# Side-chain swaps in a nanobody against an integron gene cassette protein

The starting design is a 124-residue nanobody (VHH), modelled with all three binding loops, CDR1 to CDR3, against an integron gene cassette protein from Pseudomonadota. Every structure and binding outcome here comes from computation, not experiment.

Target sequence: MQVSVLVILFRGRERITIHDDSIKAWSELVQFVDASWSDSHATAQICPPTAEEERIQLFFSETGASYILGEADISALAARVLPMKD

Starting nanobody: QVQLQESGGGLVQAGGSLRLSCAASGRFIIIVIMGWFRQAPGKEREFVAAVSRFEGTTYYADSVKGRFTISRDNAKNTVFLQMNSLKPEDTAVYYCAGTQKFTPKLSEEDVDYWGKGTQVTVSS

Predicted structure:
Amino acid sequence: MQVSVLVILFRGRERITIHDDSIKAWSELVQFVDASWSDSHATAQICPPTAEEERIQLFFSETGASYILGEADISALAARVLPMKD
Amino acid sequence: QVQLQESGGGLVQAGGSLRLSCAASGRFIIIVIMGWFRQAPGKEREFVAAVSRFEGTTYYADSVKGRFTISRDNAKNTVFLQMNSLKPEDTAVYYCAGTQKFTPKLSEEDVDYWGKGTQVTVSS
């Protein structure tokens, strides 16, 4: 069972989210950047680029925040917590 | 640890074609940009091409535009460089490169992971 993990470090706070796949993790990252754009001093006066990749890069470079995208196999953990079906 | 393994290098005559592959393996980290740099003897390593994982955006050095095509198979964590119309000046060691974060200007200092390199030699 593969999951995608998004870690965001912003304003001294750590945000960790787990997603079914990397597309959903990426979408969460885009939504975070968009929701934070006007509230961040560093980006509030900048017109956000239309391309998602450029918008994310600009946000993190201007704010000094960082992110990590990862993948994990959680099959062993899932077997301990969830009923397994044959 | 992420490991990048190149293949497909070799000797080819001018005007010929060659296809390089690079497979990423290892734990955890998603590589957001994968691409290629090259270094000819006595020269600095230079950017060749890159492709992004999520939007599929491609980038090429001016010296290879129209001759080289980069592509990516995200399911296999593999990037390919199709090199056509090869010239003697394309002779170099080609390095696979990867980054953990998107960067709109891919420079050597942005690269998080390097392959060991594969030799491409283009004879006249």
């Amino acid at each position: 069972m593969q999951v995608s993990v998004l870690v965001i470090l912003f304003r001294g706070r750590e945000r960790i989210t787990i997603h079914d796949d990397s597309i959903k993790a990426w979408s969460e990252l885009v939504q975070f950047v968009d929701a934070s754009w006007s509230d961040s001093h560093a980006t509030a006066q900048i017109c956000p680029p239309t391309a998602e990749e450029e918008r994310i890069q600009l946000f993190f470079s201007e704010t000094g925040a960082s992110y990590i995208l990862g993948e994990a196999d959680i099959s062993a953990l899932a077997a301990r917590v969830l009923p397994m079906k044959d | 640890q992420v490991q990048l393994q190149e293949s497909g290098g070799g000797l080819v005559q001018a005007g010929g074609s060659l296809r390089l592959s690079c497979a990423a393996s290892g734990r955890f980290i998603i590589i957001v940009i994968m691409g290629w740099f090259r270094q000819a003897p006595g020269k600095e390593r230079e950017f060749v091409a890159a492709v992004s994982r999520f939007e599929g955006t491609t980038y090429y050095a001016d010296s290879v535009k129209g001759r080289f095509t980069i592509s990516r198979d995200n399911a296999k964590n593999t990037v390919f460089l199709q090199m056509n119309s090869l010239k003697p000046e394309d002779t170099a060691v080609y390095y696979c490169a990867g980054t953990q974060k998107f960067t709109p200007k891919l420079s050597e200092e942005d690269v998080d992971y390097w392959g060991k390199g594969t030799q491409v030699t283009v004879s006249s």

Numbering is sequential along each chain, following no antibody scheme, and residues belong to the nanobody unless marked as the target's.

In CDR1, Phe28 and Ile30 lie along a target strand, making backbone hydrogen bonds to its Glu71 and Leu69, respectively. In CDR2, Phe54 rests against target Ser22, Trp26 and Leu69, Arg53 forms a salt bridge with target Glu71, and Ser52, Glu55 and Thr57 gather at target Glu53 on an acidic helix. CDR3 meets that helix and target Tyr67. Each variant is built on and compared with the best design so far, called the template.

## Variant 1

The swaps are Phe54 to Tyr and Phe102 to Ile. Phe54 touches target Ser22, Trp26 and Leu69, while Phe102 in CDR3 lies against target Glu53, Glu54 and Gln57, its backbone hydrogen-bonded to target Tyr67. The variant scores far below the starting design. It cannot be placed reliably, so contacts do not reveal whether the added hydroxyl or the lost ring matters.

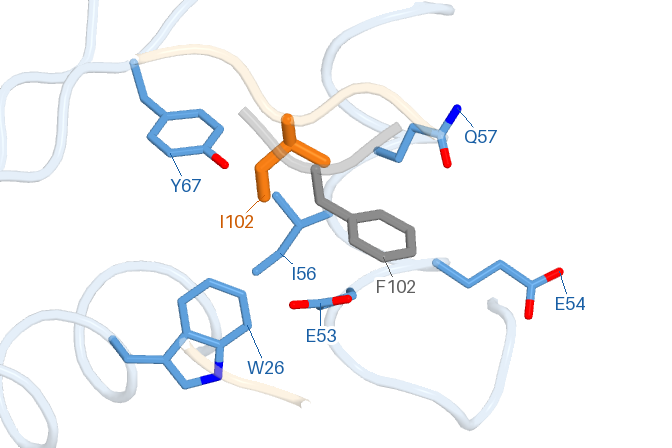
Phe102 to Ile near target Glu53, Gln57 and Tyr67, with the old side chain gray, the new one orange and target residues blue. Only one of the repeated predictions is pictured each time, with dashes for its possible hydrogen bonds; the text counts only contacts that most of the models share.

## Variant 2

CDR1 takes Phe28 to Ala and Ile30 to Asp, replacing residues that cover target Gly70 and Glu71. The predicted effect is strongly negative. No dependable pose emerges; plausibly, the pair strips away nonpolar surface and brings a negative charge near target Glu71.

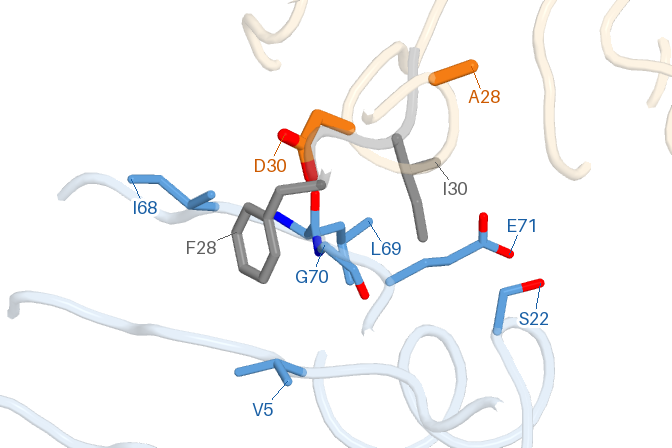
Phe28 to Ala and Ile30 to Asp, laid onto the template's pose beside target Leu69, Gly70 and Glu71.

## Variant 3

Glu55 to Lys in CDR2 accompanies Thr103 to Val in CDR3. Glu55 hydrogen-bonds to the backbone of target Glu52 and Glu53, close to their like charges, whereas Thr103 has no steady partner. The variant scores above the starting design and becomes the template.

Lys55 forms a salt bridge with target Glu52 and leans on target Glu53, although Phe102 loses contact with target Glu54. Turning repulsion into attraction is the likely benefit, but an indirect contribution from Val103, which also lacks a steady partner, cannot be excluded.

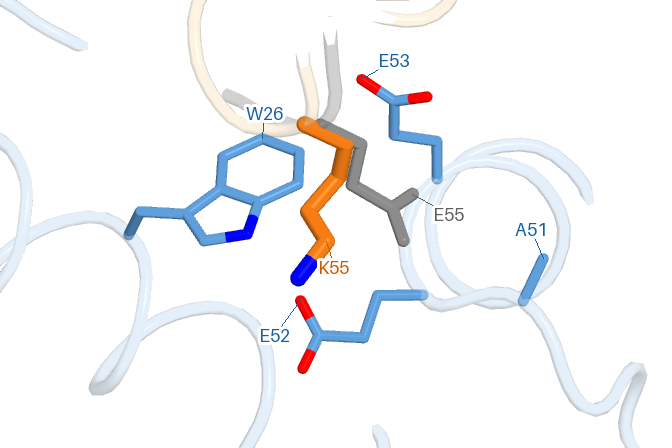
Glu55 to Lys beside target Trp26, Glu52 and Glu53.

## Variant 4

Phe54 to Tyr and Phe102 to Ile recur, now alongside Lys55 and Val103. Phe54 still meets target Ser22, Trp26 and Leu69, and Phe102 meets target Glu53 and Gln57. The pair is again predicted to impair binding severely. Placement is uncertain, and the new background evidently does not rescue this combination.

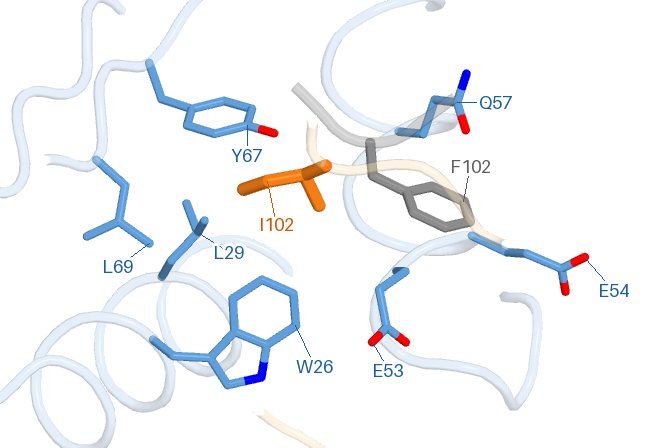
Phe102 to Ile among target Trp26, Glu53, Gln57 and Tyr67.

## Variant 5

This variant combines Phe54 to Ile, at the patch around target Trp26, with Lys101 to Tyr, where CDR3 rests on target Tyr67. Predicted affinity is much lower. The model settles on no clear arrangement. Branched isoleucine may cover the patch less well than a flat ring, though the tyrosine could equally be responsible.

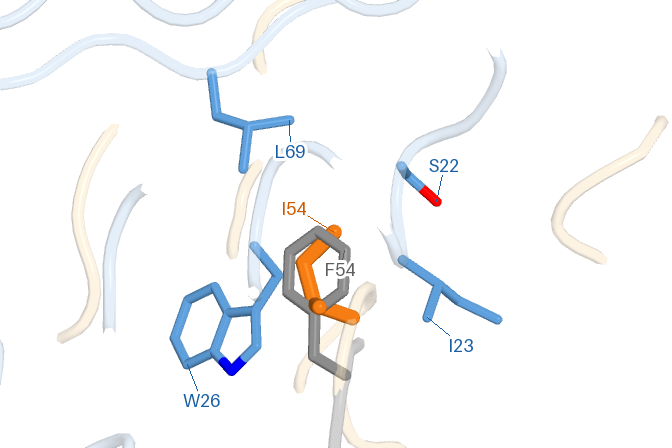
Phe54 to Ile facing target Ser22, Trp26 and Leu69.

## Variant 6

Ile30 to Tyr changes a residue lying along target Leu69, Gly70 and Glu71, and Pro104 to Val changes the CDR3 contact with target Gln57. Together they are expected to hurt considerably. With no trustworthy pose, crowding at the strand and loss of proline's loop rigidity are only possibilities.

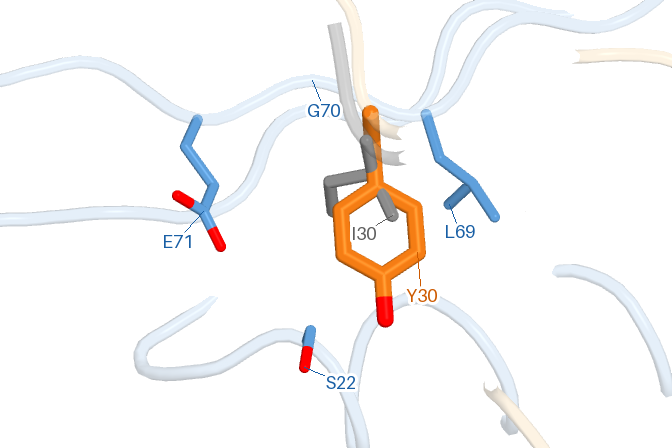
Ile30 to Tyr, superimposed on the template's pose near target Leu69, Gly70 and Glu71.

## Variant 7

CDR2 receives Ser52 to Trp and Lys55 to Arg. Ser52 hydrogen-bonds to target Glu53, and Lys55 pairs with target Glu52. The result scores far below the template, and its binding geometry is unresolved. Arginine keeps the positive charge, so suspicion falls more on bulky tryptophan in a small polar site, though neither swap is tested alone.

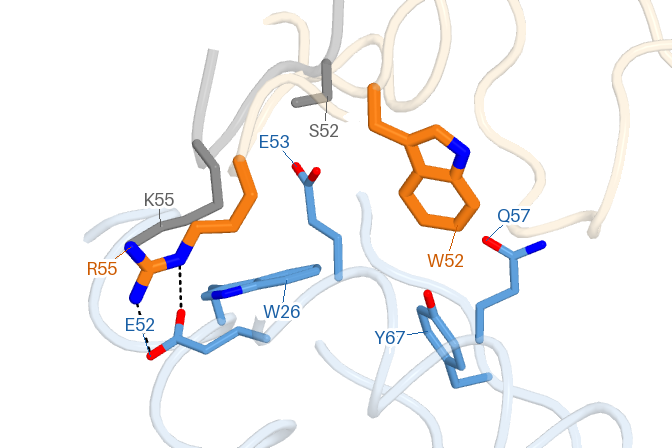
Ser52 to Trp and Lys55 to Arg near target Trp26, Glu52 and Glu53.

## Variant 8

Ile30 to His and Phe54 to Ala alter residues that both touch target Leu69, from CDR1 and CDR2 respectively. The predicted effect is large and negative. The complex is not modelled with confidence, but a more polar histidine and a much smaller alanine would probably leave this nonpolar surface poorly covered.

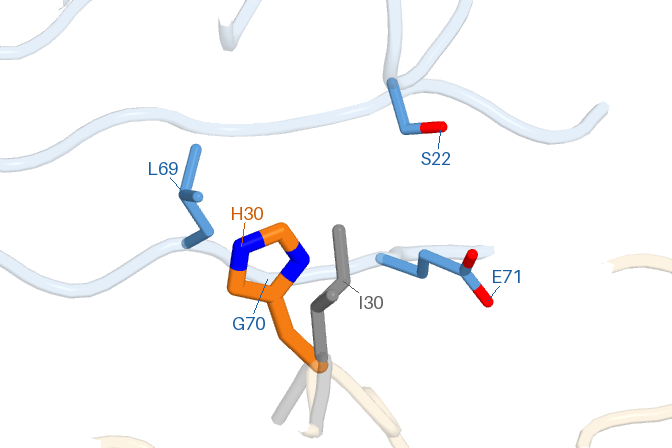
Ile30 to His, laid onto the template's pose by target Ser22, Leu69 and Glu71.

## Variant 9

The swaps are Ser52 to Asn and Phe54 to Tyr. Ser52 hydrogen-bonds to target Glu53, while Phe54 sits against target Ser22, Trp26 and Leu69. The variant scores far above the template, and both swaps are carried forward.

Asn52 keeps the bond to target Glu53. Tyr54 retains the ring contacts and adds hydrogen bonds to target Glu71 and the backbone of target Gly70. CDR1 also resettles: Phe28 and Ile30 give up their backbone bonds but reach target Ile68, Ile29 gains a backbone bond to target Glu71, and Arg27 loses its salt bridge to that residue. The hydroxyl plausibly ties CDR2 to the strand. Tyr54 is also present in variants 1 and 4, however, so any benefit appears to depend on the accompanying residues.

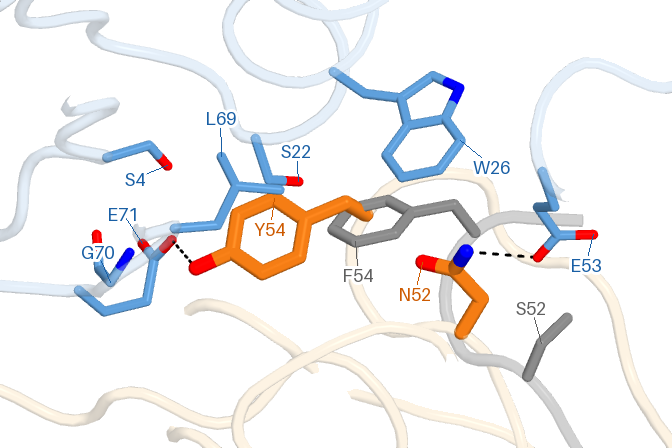
Ser52 to Asn and Phe54 to Tyr with target Trp26, Glu53, Gly70 and Glu71.

## Variant 10

Phe28 to Leu and Ile29 to Phe change neighbours in CDR1. Phe28 now spans target Val5, Ile68, Gly70, Glu71 and Ala72, and the Ile29 backbone bonds to target Glu71. Predicted affinity is far lower. No reliable pose is found; moving the ring one position along may spoil the loop's fit to the strand.

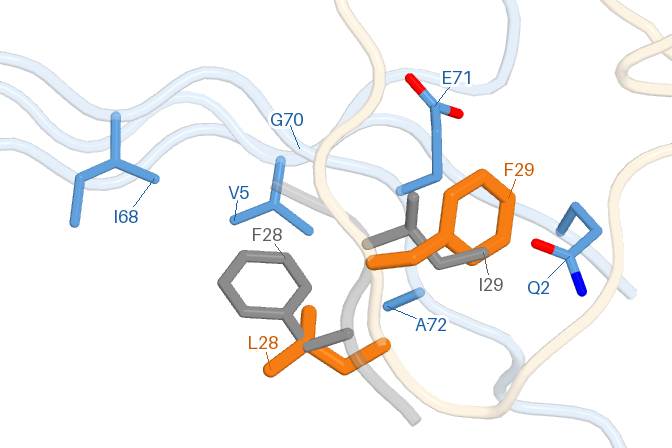
Phe28 to Leu and Ile29 to Phe near target Val5, Ile68 and Glu71.

## Variant 11

Ile29 to His is paired with Phe102 to Tyr. The old residues bond through their backbones to target Glu71 and Tyr67, respectively, and Phe102 also touches target Glu53. This is predicted to impair binding greatly. The nanobody's position is uncertain, leaving no contacts to explain the result.

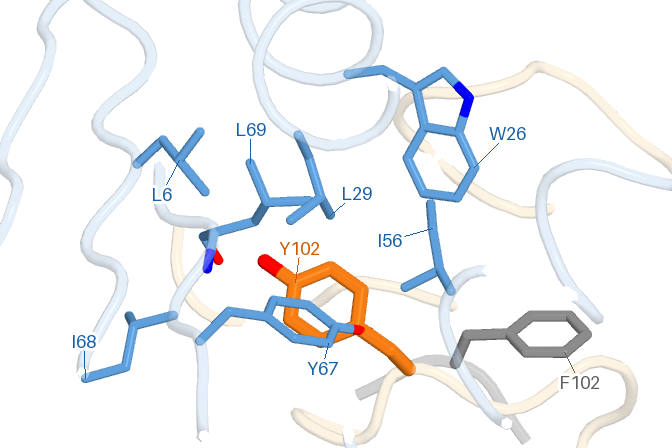
Phe102 to Tyr, overlaid on the template's pose among target Trp26, Leu29, Ile56 and Tyr67.

## Variant 12

Asn52 to Ala and Phe102 to His both affect partners of target Glu53, the first hydrogen-bonded to it and the second resting against it. The variant scores far below the template and has no well-defined pose. Alanine cannot form the side-chain bond, and histidine may be too polar for a site near target Trp26.

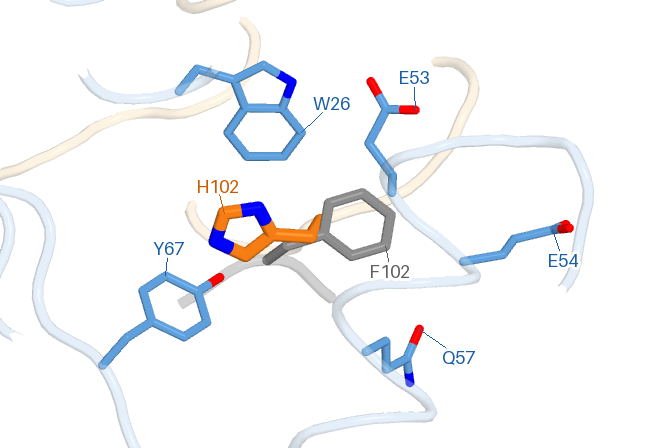
Phe102 to His beside target Trp26, Glu53 and Tyr67.

## Variant 13

Lys55 to Glu comes with Phe102 to Leu. Lys55 forms a salt bridge with target Glu52 and touches target Trp26, and both old residues contact target Glu53. The swaps are expected to hurt substantially.

Glu55 still touches target Trp26 but loses the salt bridge and sits near the like charge of target Glu53. Leu102 reaches target Trp26 and Ile56 without the backbone bond to target Tyr67, and Pro104 leaves target Gln57. Renewed repulsion would agree with variant 3, although the CDR3 changes may share the cost.

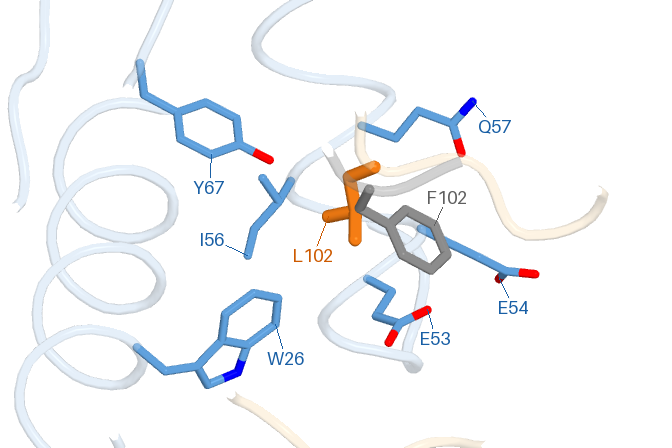
Phe102 to Leu among target Trp26, Glu53, Ile56 and Tyr67.

## Variant 14

CDR2 takes Tyr54 to Asn and Tyr59 to Ile. Tyr54 links the patch at target Trp26 to target Gly70 and Glu71, while Tyr59 hydrogen-bonds to target Glu53. The predicted effect is strongly negative, with no convincing placement. Asparagine is probably too short to stand in for tyrosine, and isoleucine has no hydroxyl to offer.

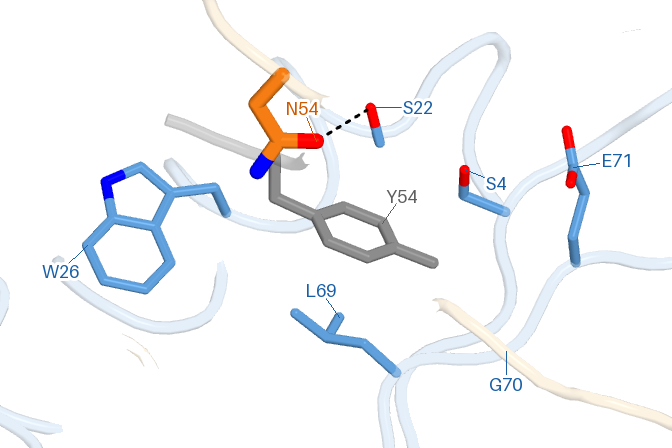
Tyr54 to Asn near target Ser22, Trp26, Gly70 and Glu71.

## Variant 15

Asn52 to Ile and Tyr59 to Asn replace side chains that each hydrogen-bond to target Glu53. Predicted affinity is much lower than the template's. Ile52 merely rests against that glutamate, and Asn59 makes no lasting contact. Lys55 gains a salt bridge to target Glu53, which apparently cannot make up for the lost hydrogen bonds.

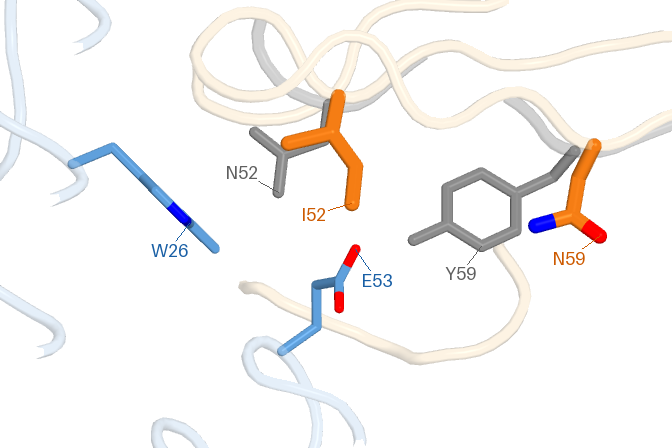
Asn52 to Ile and Tyr59 to Asn with target Trp26 and Glu53.

## Variant 16

Tyr54 to Ile replaces the residue bonded to target Gly70 and Glu71, and Lys101 to Leu replaces one that now only grazes target Tyr67. The variant scores far below the template. Although no pose can be trusted, losing both ring and hydroxyl at position 54 seems the likelier cause.

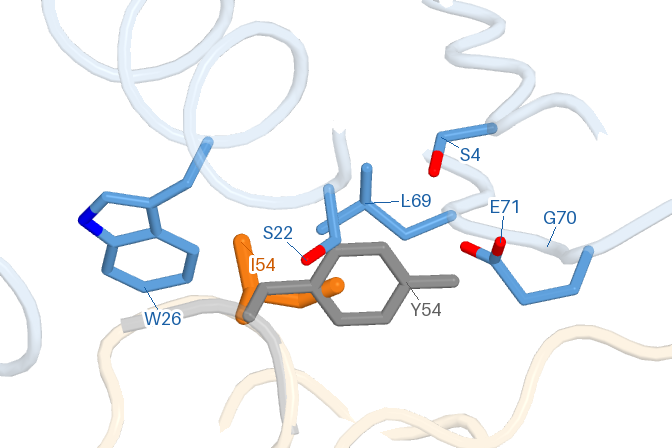
Tyr54 to Ile, laid onto the template's pose near target Trp26, Leu69 and Glu71.

## Variant 17

Tyr54 to Phe is combined with Thr57 to Gln in CDR2. Tyr54 hydrogen-bonds to target Gly70 and Glu71, and Thr57 to target Glu53. The pair is predicted to impair binding markedly.

Both new side chains stay in contact with the target, but those bonds vanish. Phe28 also leaves target Ile68, and framework Asn74 loses its bonds to target Gln2 and Ser22. This suggests that packing alone is insufficient here, without showing which hydroxyl matters more.

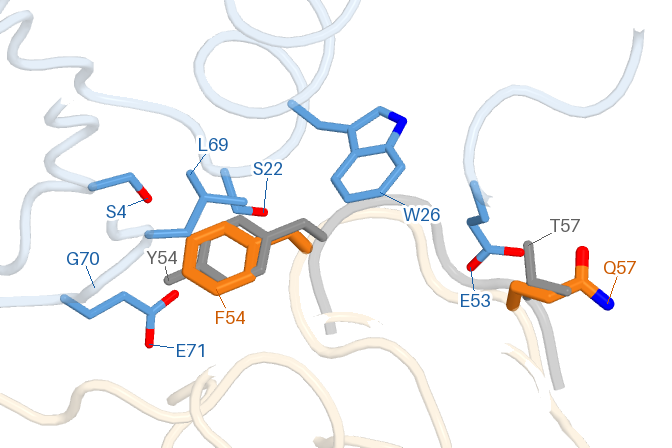
Tyr54 to Phe and Thr57 to Gln with target Trp26, Glu53, Gly70 and Glu71.

## Variant 18

The swaps are Tyr54 to Trp, between target Trp26 and Glu71, and Phe102 to Pro, where the backbone bonds to target Tyr67. They are expected to hurt greatly, and the model gives no firm arrangement. Tryptophan may be too large, while proline constrains the loop and removes its backbone hydrogen-bond donor at that position.

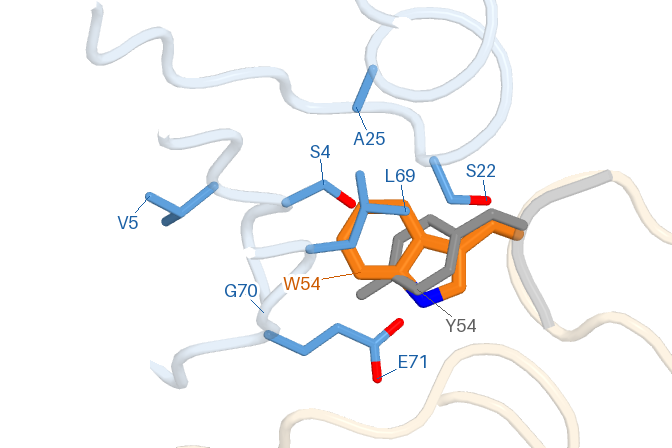
Tyr54 to Trp beside target Ser22, Leu69, Gly70 and Glu71.

## Variant 19

Arg27 to Lys in CDR1 accompanies Phe102 to Ile. Arg27 only brushes target Glu71, Ala72 and Asp73; Phe102 touches target Glu53 and bonds through its backbone to target Tyr67. The variant scores above the template, and both swaps are kept.

Lys27 remains peripheral. Ile102 preserves the old contacts and adds packing against target Trp26, Ile56 and Tyr67. Lys55 gains a salt bridge to target Glu53 as Asn52 loses its bond there. A closer nonpolar fit at position 102 is a plausible reason, but a conditional one: variant 4 also carries Tyr54 and Ile102, differing from this design only in having Arg27 and Ser52.

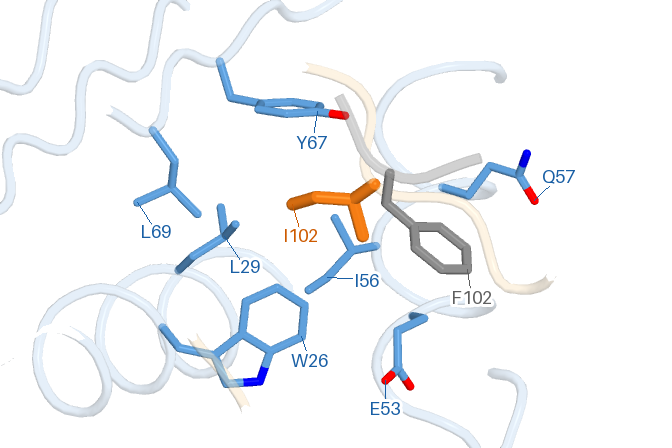
Phe102 to Ile among target Trp26, Glu53, Ile56 and Tyr67.

## The resulting design

Variant 19 is the best overall, scoring far above the start with a confidently predicted interface. It carries Arg27 to Lys, Ser52 to Asn, Phe54 to Tyr, Glu55 to Lys, Phe102 to Ile and Thr103 to Val.

Final sequence: QVQLQESGGGLVQAGGSLRLSCAASGKFIIIVIMGWFRQAPGKEREFVAAVNRYKGTTYYADSVKGRFTISRDNAKNTVFLQMNSLKPEDTAVYYCAGTQKIVPKLSEEDVDYWGKGTQVTVSS

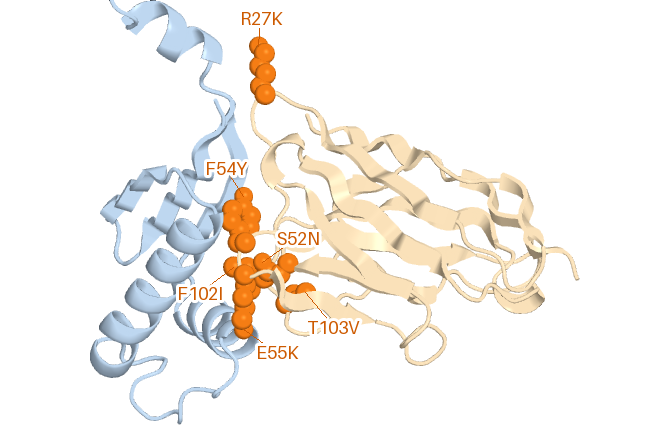
The final complex, with the target pale blue, the nanobody pale orange and side chains that differ from the start as orange spheres.

## What the target wants from a binder

Along the target strand from Ile68 to Ala72, the predictions favor nonpolar cover from Phe28, Ile30 and Val32, with a backbone bond from Ile29. At position 54 they favor tyrosine, whose ring meets target Ser22, Trp26 and Leu69 while its hydroxyl can reach target Gly70 and Glu71. Framework Asn74 and Asn77 add hydrogen bonds to target Gln2, though neither is varied.

At the acidic helix, they favor a positive Lys55 facing target Glu52 and Glu53, with Thr57 and Tyr59 donating hydrogen bonds to the latter and Pro104 resting on target Glu54. Position 102 suits a nonpolar residue that keeps the backbone bond to target Tyr67, with isoleucine favored only in the design that also has Asn52 and Lys27.

The low-scoring variants argue against acidic residues at 30 or 55, small, aliphatic or oversized residues at 54, nonpolar replacements at 52, and disturbing CDR1's fit to the strand. Because every swap is made with a partner, these preferences are inferred from combinations, and a swap that scores poorly in one background can deserve another try in a different one.